A phenylalanine on a strand of the Blautia head-tail adaptor protein marked the binding site, amid leucines and several arginines. All structures were computed, and each outcome describes how binding was predicted to change, with nothing measured.

Target sequence: MKWEECSLIRKEKVGEDMLGNAEYSDFRVKDCPGRFTPWANEEVHLEGRDITQNQRKLLLRLPFSDFPTCEKVRIAGLNYEIKRIIDLSPRFVLLHVKAYKGEQINE

Starting binder: QRFSADDVDFENFPFGDEEDAIDFLMIVFGGYHRLLARALRFYEDNYARMDSPAERRAFVERLLRRVERQQ

A model of the two together, with the target as the first chain:
């Protein structure tokens, strides 16, 4: 699988509706190359079967010092929720990501 | 827990491109995040000098031994 452009997305409050409820918008705050990567067999043991079956590893070519506050990542036209951030300094960040319910990679 | 390069089988892995080598490192070092970071850095510093599967495999073999010594 080749490196693809990823967008890191921050959810920010942009106002309130007529009832005083907060309104949020998604902002693309950083772009970087990224790719999905395999789980190792030993990671299934260490991280638990539920995580490895429901989440994916996404490797970013991005220094951790440049990694912004963000809640989502977009790759290959789909948005993923960021569940874990692993610092692989100096050149990489590793994410565990989960597809949103109803979003499919092969739609 | 200590990584051992002697437990790694890479003779059947393709090493056809950079992505194959990175996938191999993810499989080998997946639960060893500090070692994974070192391995990825070392590979990325040198990958441009490798243009064939045989060169990538040989480099990764040396890399595994180096990372093992440094742990």
């Amino acid at each position: 699988m080749k490196w693809e452009e990823c967008s890191l997305i921050r959810k920010e409050k942009v106002g309130e509706d007529m009832l005083g409820n907060a309104e949020y918008s998604d902002f693309r705050v950083k772009d970087c190359p990224g790719r999905f990567t395999p789980w190792a067999n030993e990671e299934v043991h260490l991280e638990g079967r539920d995580i490895t079956q429901n989440q994916r590893k996404l490797l970013l070519r991005l220094p951790f010092s440049d990694f912004p506050t963000c809640e989502k990542v977009r790759i290959a036209g789909l948005n993923y929720e960021i569940k874990r951030i692993i610092d692989l300094s100096p050149r990489f960040v590793l994410l565990h990501v989960k597809a949103y319910k109803g979003e499919q990679i092969n739609e | 827990q200590r990584f051992s390069a002697d437990d790694v089988d890479f003779e059947n892995f393709p090493f056809g491109d950079e992505e194959d080598a990175i996938d191999f490192l993810m499989i080998v070092f997946g639960g060893y995040h500090r070692l994974l970071a070192r391995a990825l850095r070392f590979y990325e510093d040198n990958y441009a000098r490798m243009d064939s599967p045989a060169e990538r495999r040989a480099f990764v073999e040396r890399l595994l031994r180096r990372v093992e010594r440094q742990q």

The binder met the target with its first two helices, and served as the initial working design against which mutants were compared. Swapped residues are always the binder's, and the partners they touched are the target's.

The first mutant combined E18D and D23Q in helix 1, where Glu18 had formed a salt bridge with Arg61, and Asp23 had paired with Arg35 and rested on Pro38. A loss was predicted. The shorter Asp18 held no steady contact and neutral Gln23 only grazed its partners, so the two missing ion pairs were the likely cause.

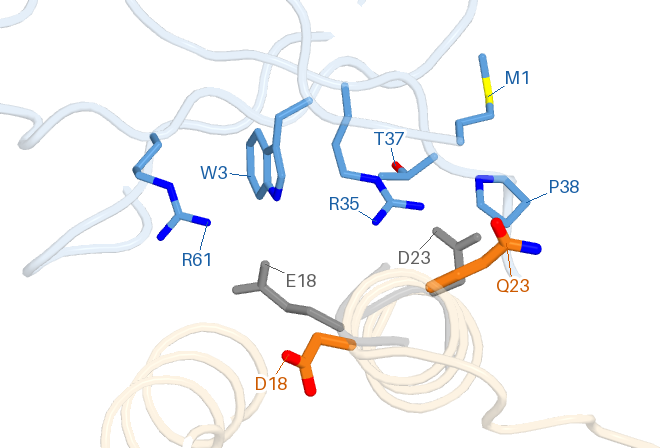
D23Q and E18D near target Arg35, Pro38 and Arg61, with old side chains gray, new ones orange and target residues blue. Here and below, any dashes link polar atoms that lie close in one sampled model; the text counts only contacts that most of the models share.

In helix 2, L40Y and E44I replaced two residues lying against Phe92, of which Glu44 also paired with Arg61. The predicted loss was large, and no reliable complex emerged. Tyrosine may have crowded the site, while isoleucine offered the arginine no charge.

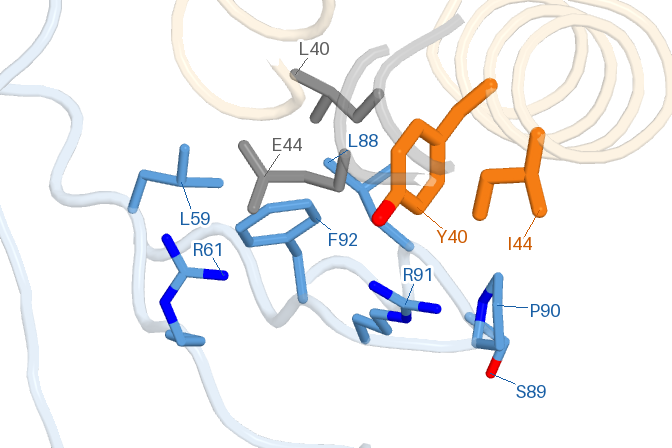
L40Y and E44I near target Leu59, Arg61 and Phe92.

E19D shortened a side chain that lay against Met1, Lys2, Trp3 and Arg35, while G30A and G31A altered loop glycines at the target's fringe. This gave a predicted loss. Asp19 hydrogen-bonded to Lys2 and Trp3 and paired with Arg35, and Ala30 met Glu43, so the contacts did not explain it. The alanines may have strained the turn.

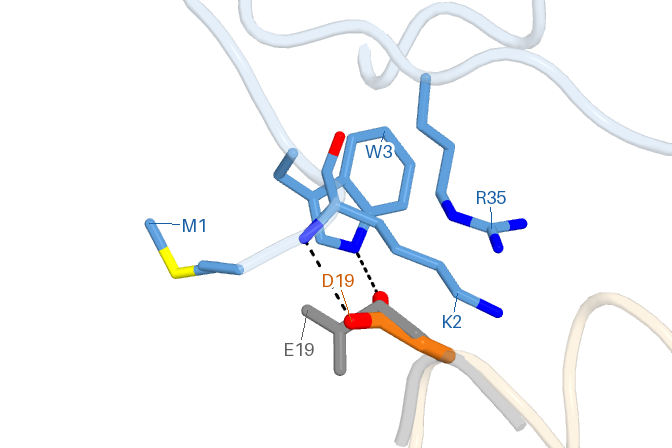
E19D beside target Met1, Lys2, Trp3 and Arg35.

A37I, L40N and R41E changed the helix 2 residues facing Leu88, Phe92 and Pro90, respectively. A large predicted loss followed, with no dependable binding pose. Extra bulk at 37 or a polar amide at 40 could have spoiled the hydrophobic fit.

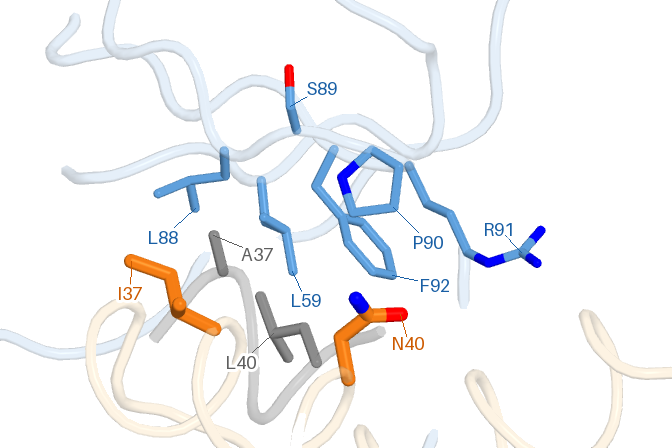
L40N and A37I near target Leu59, Leu88 and Phe92.

E19G removed the side chain contacting the target's first three residues and Arg35. It came with Y32H, at a loop position skimming Glu42, and R41D, over Pro90. The result was a predicted gain, and this mutant became the working design. Asp41 kept Pro90 and formed a salt bridge with Arg91, plausibly helping by putting an acid where a positive charge had been. Gly19 made a backbone hydrogen bond to Arg35, His32 stayed peripheral, and binder Leu40 reached Leu59.

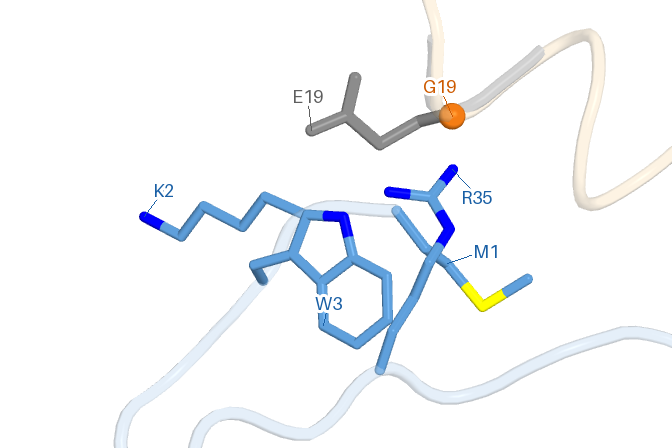
E19G beside target Met1, Lys2, Trp3 and Arg35.

Next came M26V, G30D and F42L. Met26 had covered Thr37, Pro38 and Leu94, Gly30 had brushed Ala40, Glu43 and Lys57, and Phe42 had no steady partner. A gain was predicted, and all three swaps were kept. Val26 retained only Thr37 and several contacts elsewhere lapsed, but binder Ile27 reached Ala40 and Asp30 paired with Lys57. That new salt bridge may have outweighed the reduced packing.

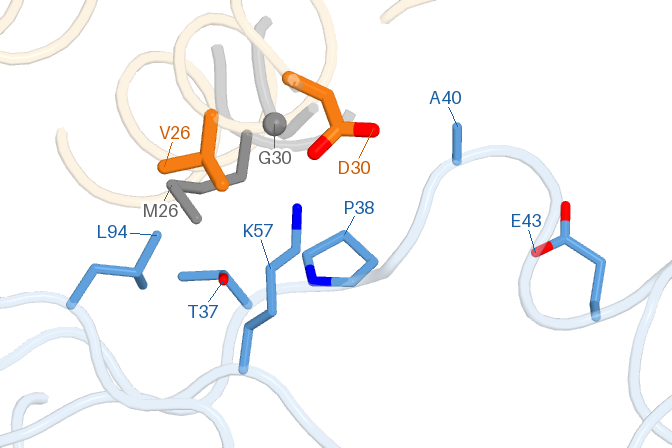
M26V and G30D near target Thr37, Pro38, Ala40 and Lys57.

E18I and D41E altered the acids paired with Arg61 and Arg91, respectively, and produced a predicted loss. Ile18 settled against Met1, while Glu41 kept Pro90 and its salt bridge. Giving up the Arg61 pairing without enough compensation, or lengthening the acid at 41, could have been responsible.

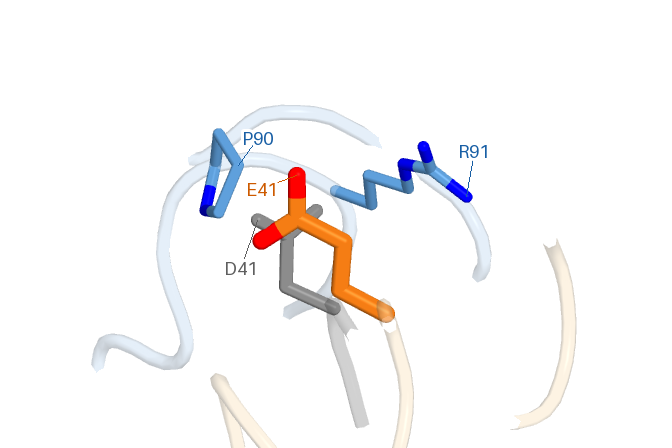
D41E beside target Pro90 and Arg91.

R38Q in helix 2 and D51T in a loop replaced residues with no steady target contact. Predicted binding was essentially unchanged and the working design stood. The new side chains likewise stayed off the interface.

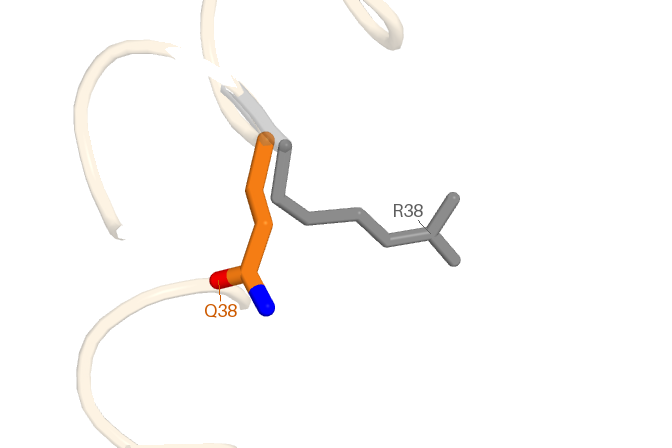
R38Q, with no target residue close enough to be drawn.

H33P replaced a histidine resting on Ile86 at the start of helix 2, alongside S4N and A54E away from the interface. The prediction hardly moved, and none was kept. Pro33 only grazed Ile86 and Leu88, suggesting that the histidine's packing mattered little.

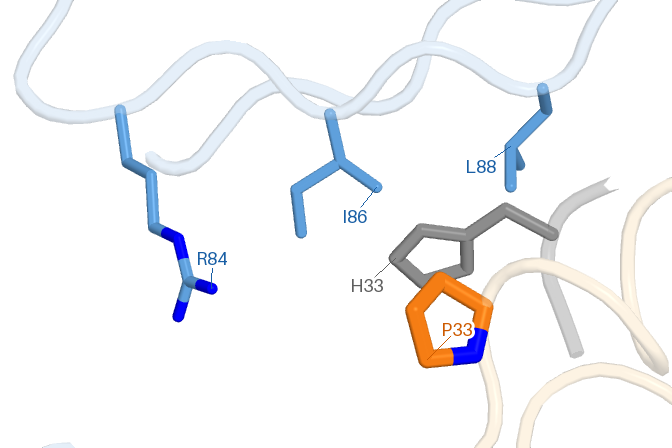
H33P near target Arg84, Ile86 and Leu88.

E18R, D20E and D45S changed three acids: Glu18 had paired with Arg61, Asp20 had skimmed Arg35, and Asp45 had paired with Arg91. This mutant showed a predicted loss. Arg18 put like charge near Arg61, Glu20 remained marginal, and Ser45 offered Arg91 only a hydrogen bond. Poorer charge matching was the probable reason.

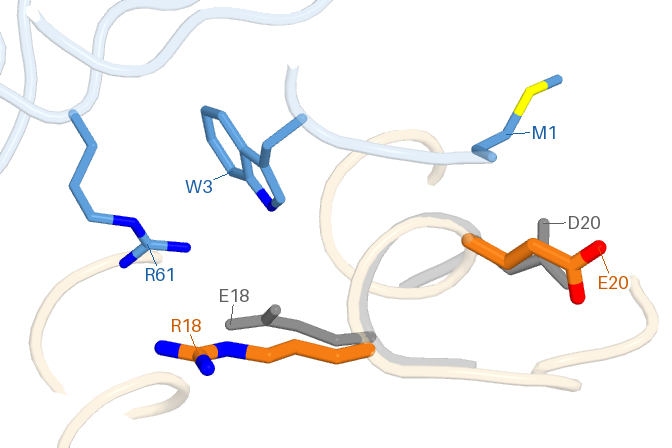
E18R and D20E, shown with target Met1, Trp3 and Arg61.

V26T, A37N and D41Y were made where the binder touched Thr37, Leu88 and the Pro90–Arg91 loop end, respectively. The outcome was a large predicted loss, and the complex could not be modelled with confidence. Two nonpolar contacts had turned polar and an acid had gone, any of which might have contributed.

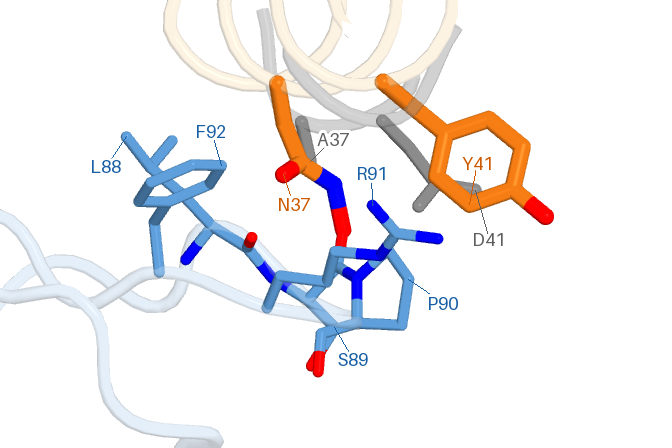
A37N and D41Y near target Leu88, Pro90 and Arg91.

N12G changed a loop residue without a steady partner, and E18P removed the glutamate paired with Arg61. Together they yielded a predicted gain and entered the working design. Binder Pro18 and Ile22 both lay against Met1, Leu40 regained Leu59, and Asp41 added a backbone hydrogen bond to Arg91. Ile18 had also reached Met1 in a losing mutant, so proline's rigidity at the start of helix 1 may have mattered, although the swap was not tested alone.

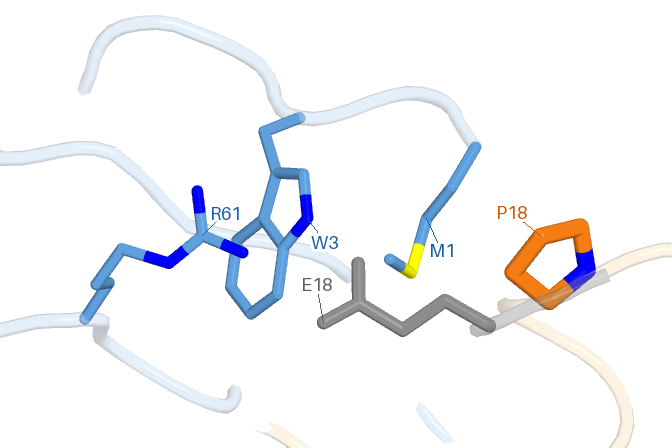
E18P near target Met1, Trp3 and Arg61.

A37W, D45Q and Y47I replaced the binder's contacts with Leu88, Arg91 and Met1, respectively. They brought a large predicted loss and left the binder's placement uncertain. Tryptophan probably could not fit where alanine had, and glutamine lacked the charge for a salt bridge.

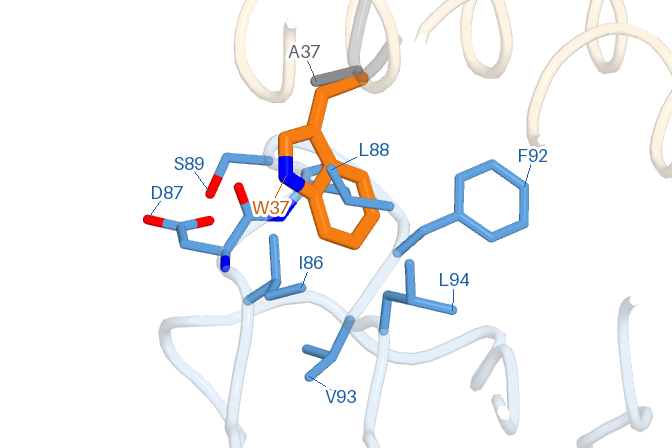
A37W, laid onto the earlier design's pose, near target Ile86, Leu88 and Phe92.

H33P, at the Ile86 contact, was then paired with R66E, at a helix 3 position off the interface. No appreciable change was predicted, and the working design stayed. Pro33 again only brushed Ile86 and Leu88, consistent with a tolerant position.

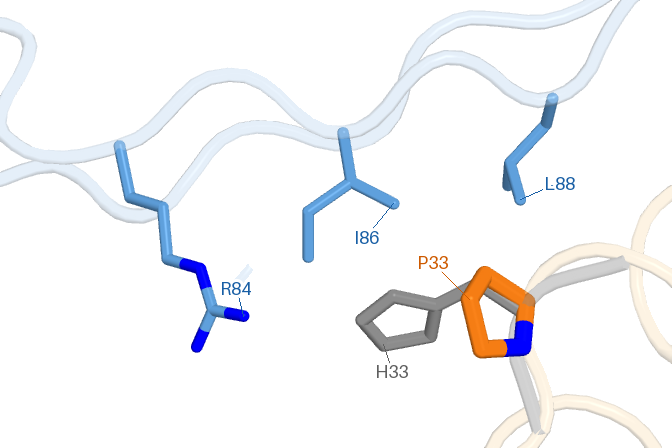
H33P beside target Arg84, Ile86 and Leu88.

D17E lengthened a loop residue that skimmed Met1, and H33Y enlarged the ring on Ile86. Predicted binding stayed level, so neither was adopted. Glu17 made no steady contact, while Tyr33 covered both Ile86 and Leu88, apparently adding surface without benefit.

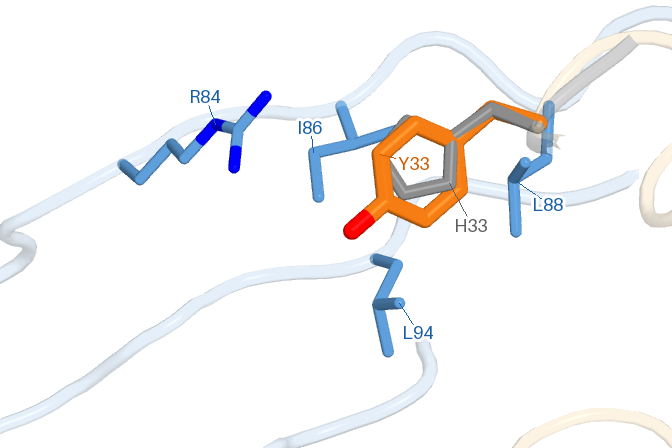
H33Y near target Ile86, Leu88 and Leu94.

L40H and D45S replaced the leucine against Leu59 and Phe92 and an aspartate paired with Arg91. A large loss was predicted, with no trustworthy pose. D45S had appeared earlier in a mutant that still docked, which pointed to the polar histidine on the hydrophobic patch as the likelier disruption.

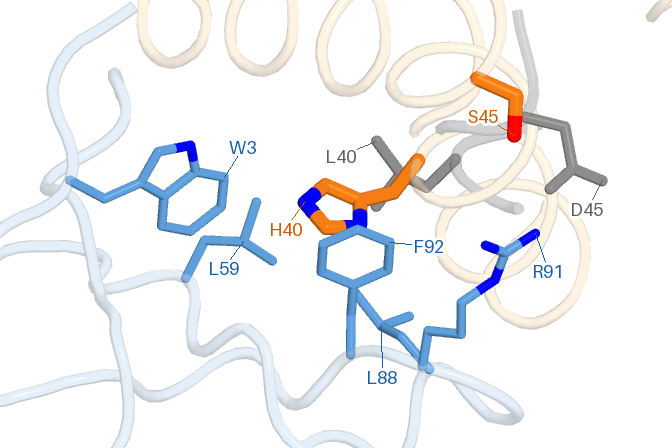
L40H and D45S, laid onto the earlier design's pose, near target Leu59, Arg91 and Phe92.

P18D and Y47M changed two residues resting on Met1, and D45K reversed a charge facing Arg91. The mutant registered a predicted loss. Asp18 had no steady partner, Met47 only grazed Arg61, Lys45 sat close to the like-charged Arg91, and binder Ile22 left Met1. Repulsion and reduced packing probably both contributed.

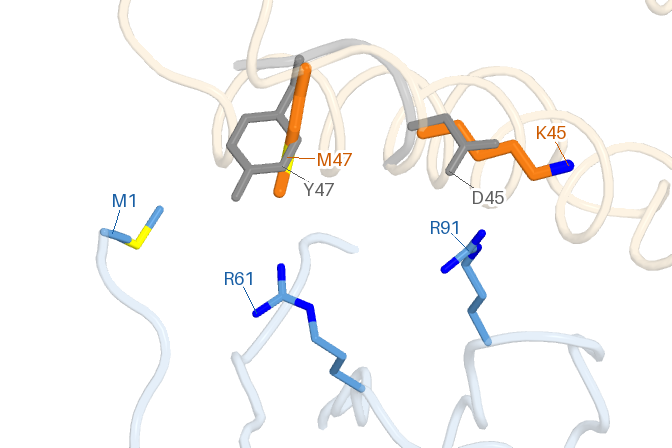
D45K and Y47M near target Met1, Arg61 and Arg91.

The best design overall carried N12G, E18P, E19G, M26V, G30D, Y32H, R41D and F42L. It showed a large predicted gain over the start, with a confidently modelled interface.

Final binder: QRFSADDVDFEGFPFGDPGDAIDFLVIVFDGHHRLLARALDLYEDNYARMDSPAERRAFVERLLRRVERQQ

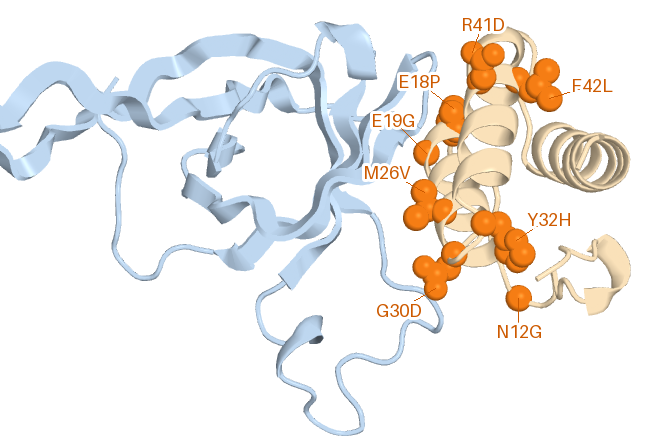
The final complex, with the target pale blue, the binder pale orange and side chains that differ from the start as orange spheres.

Although swaps were only tested in groups, the predictions favored a compact hydrophobic center ringed by acids. Helix 2 supplied that center, with binder Leu36 and the small Ala37 against Leu88, and Leu40 against Leu59 and Phe92. Every mutant that put a larger or more polar residue at 37 or 40 suffered a large predicted loss. Around it, the favored acids were Asp23 for Arg35, Asp30 for Lys57, Glu44 for Arg61, and Asp41 and Asp45 for Arg91.

At the edges, the predictions favored nonpolar packing: binder Val26 and Ile27 along target Thr37, Pro38 and Ala40, and Pro18, Ile22 and Tyr47 on Met1. Position 33 tolerated varied side chains, and remote surface swaps made little difference in the mutants that scored them against an otherwise similar interface. The changes to avoid were bulk or polarity at the center, removal of the acid at 45, and positive charges facing the target's arginines.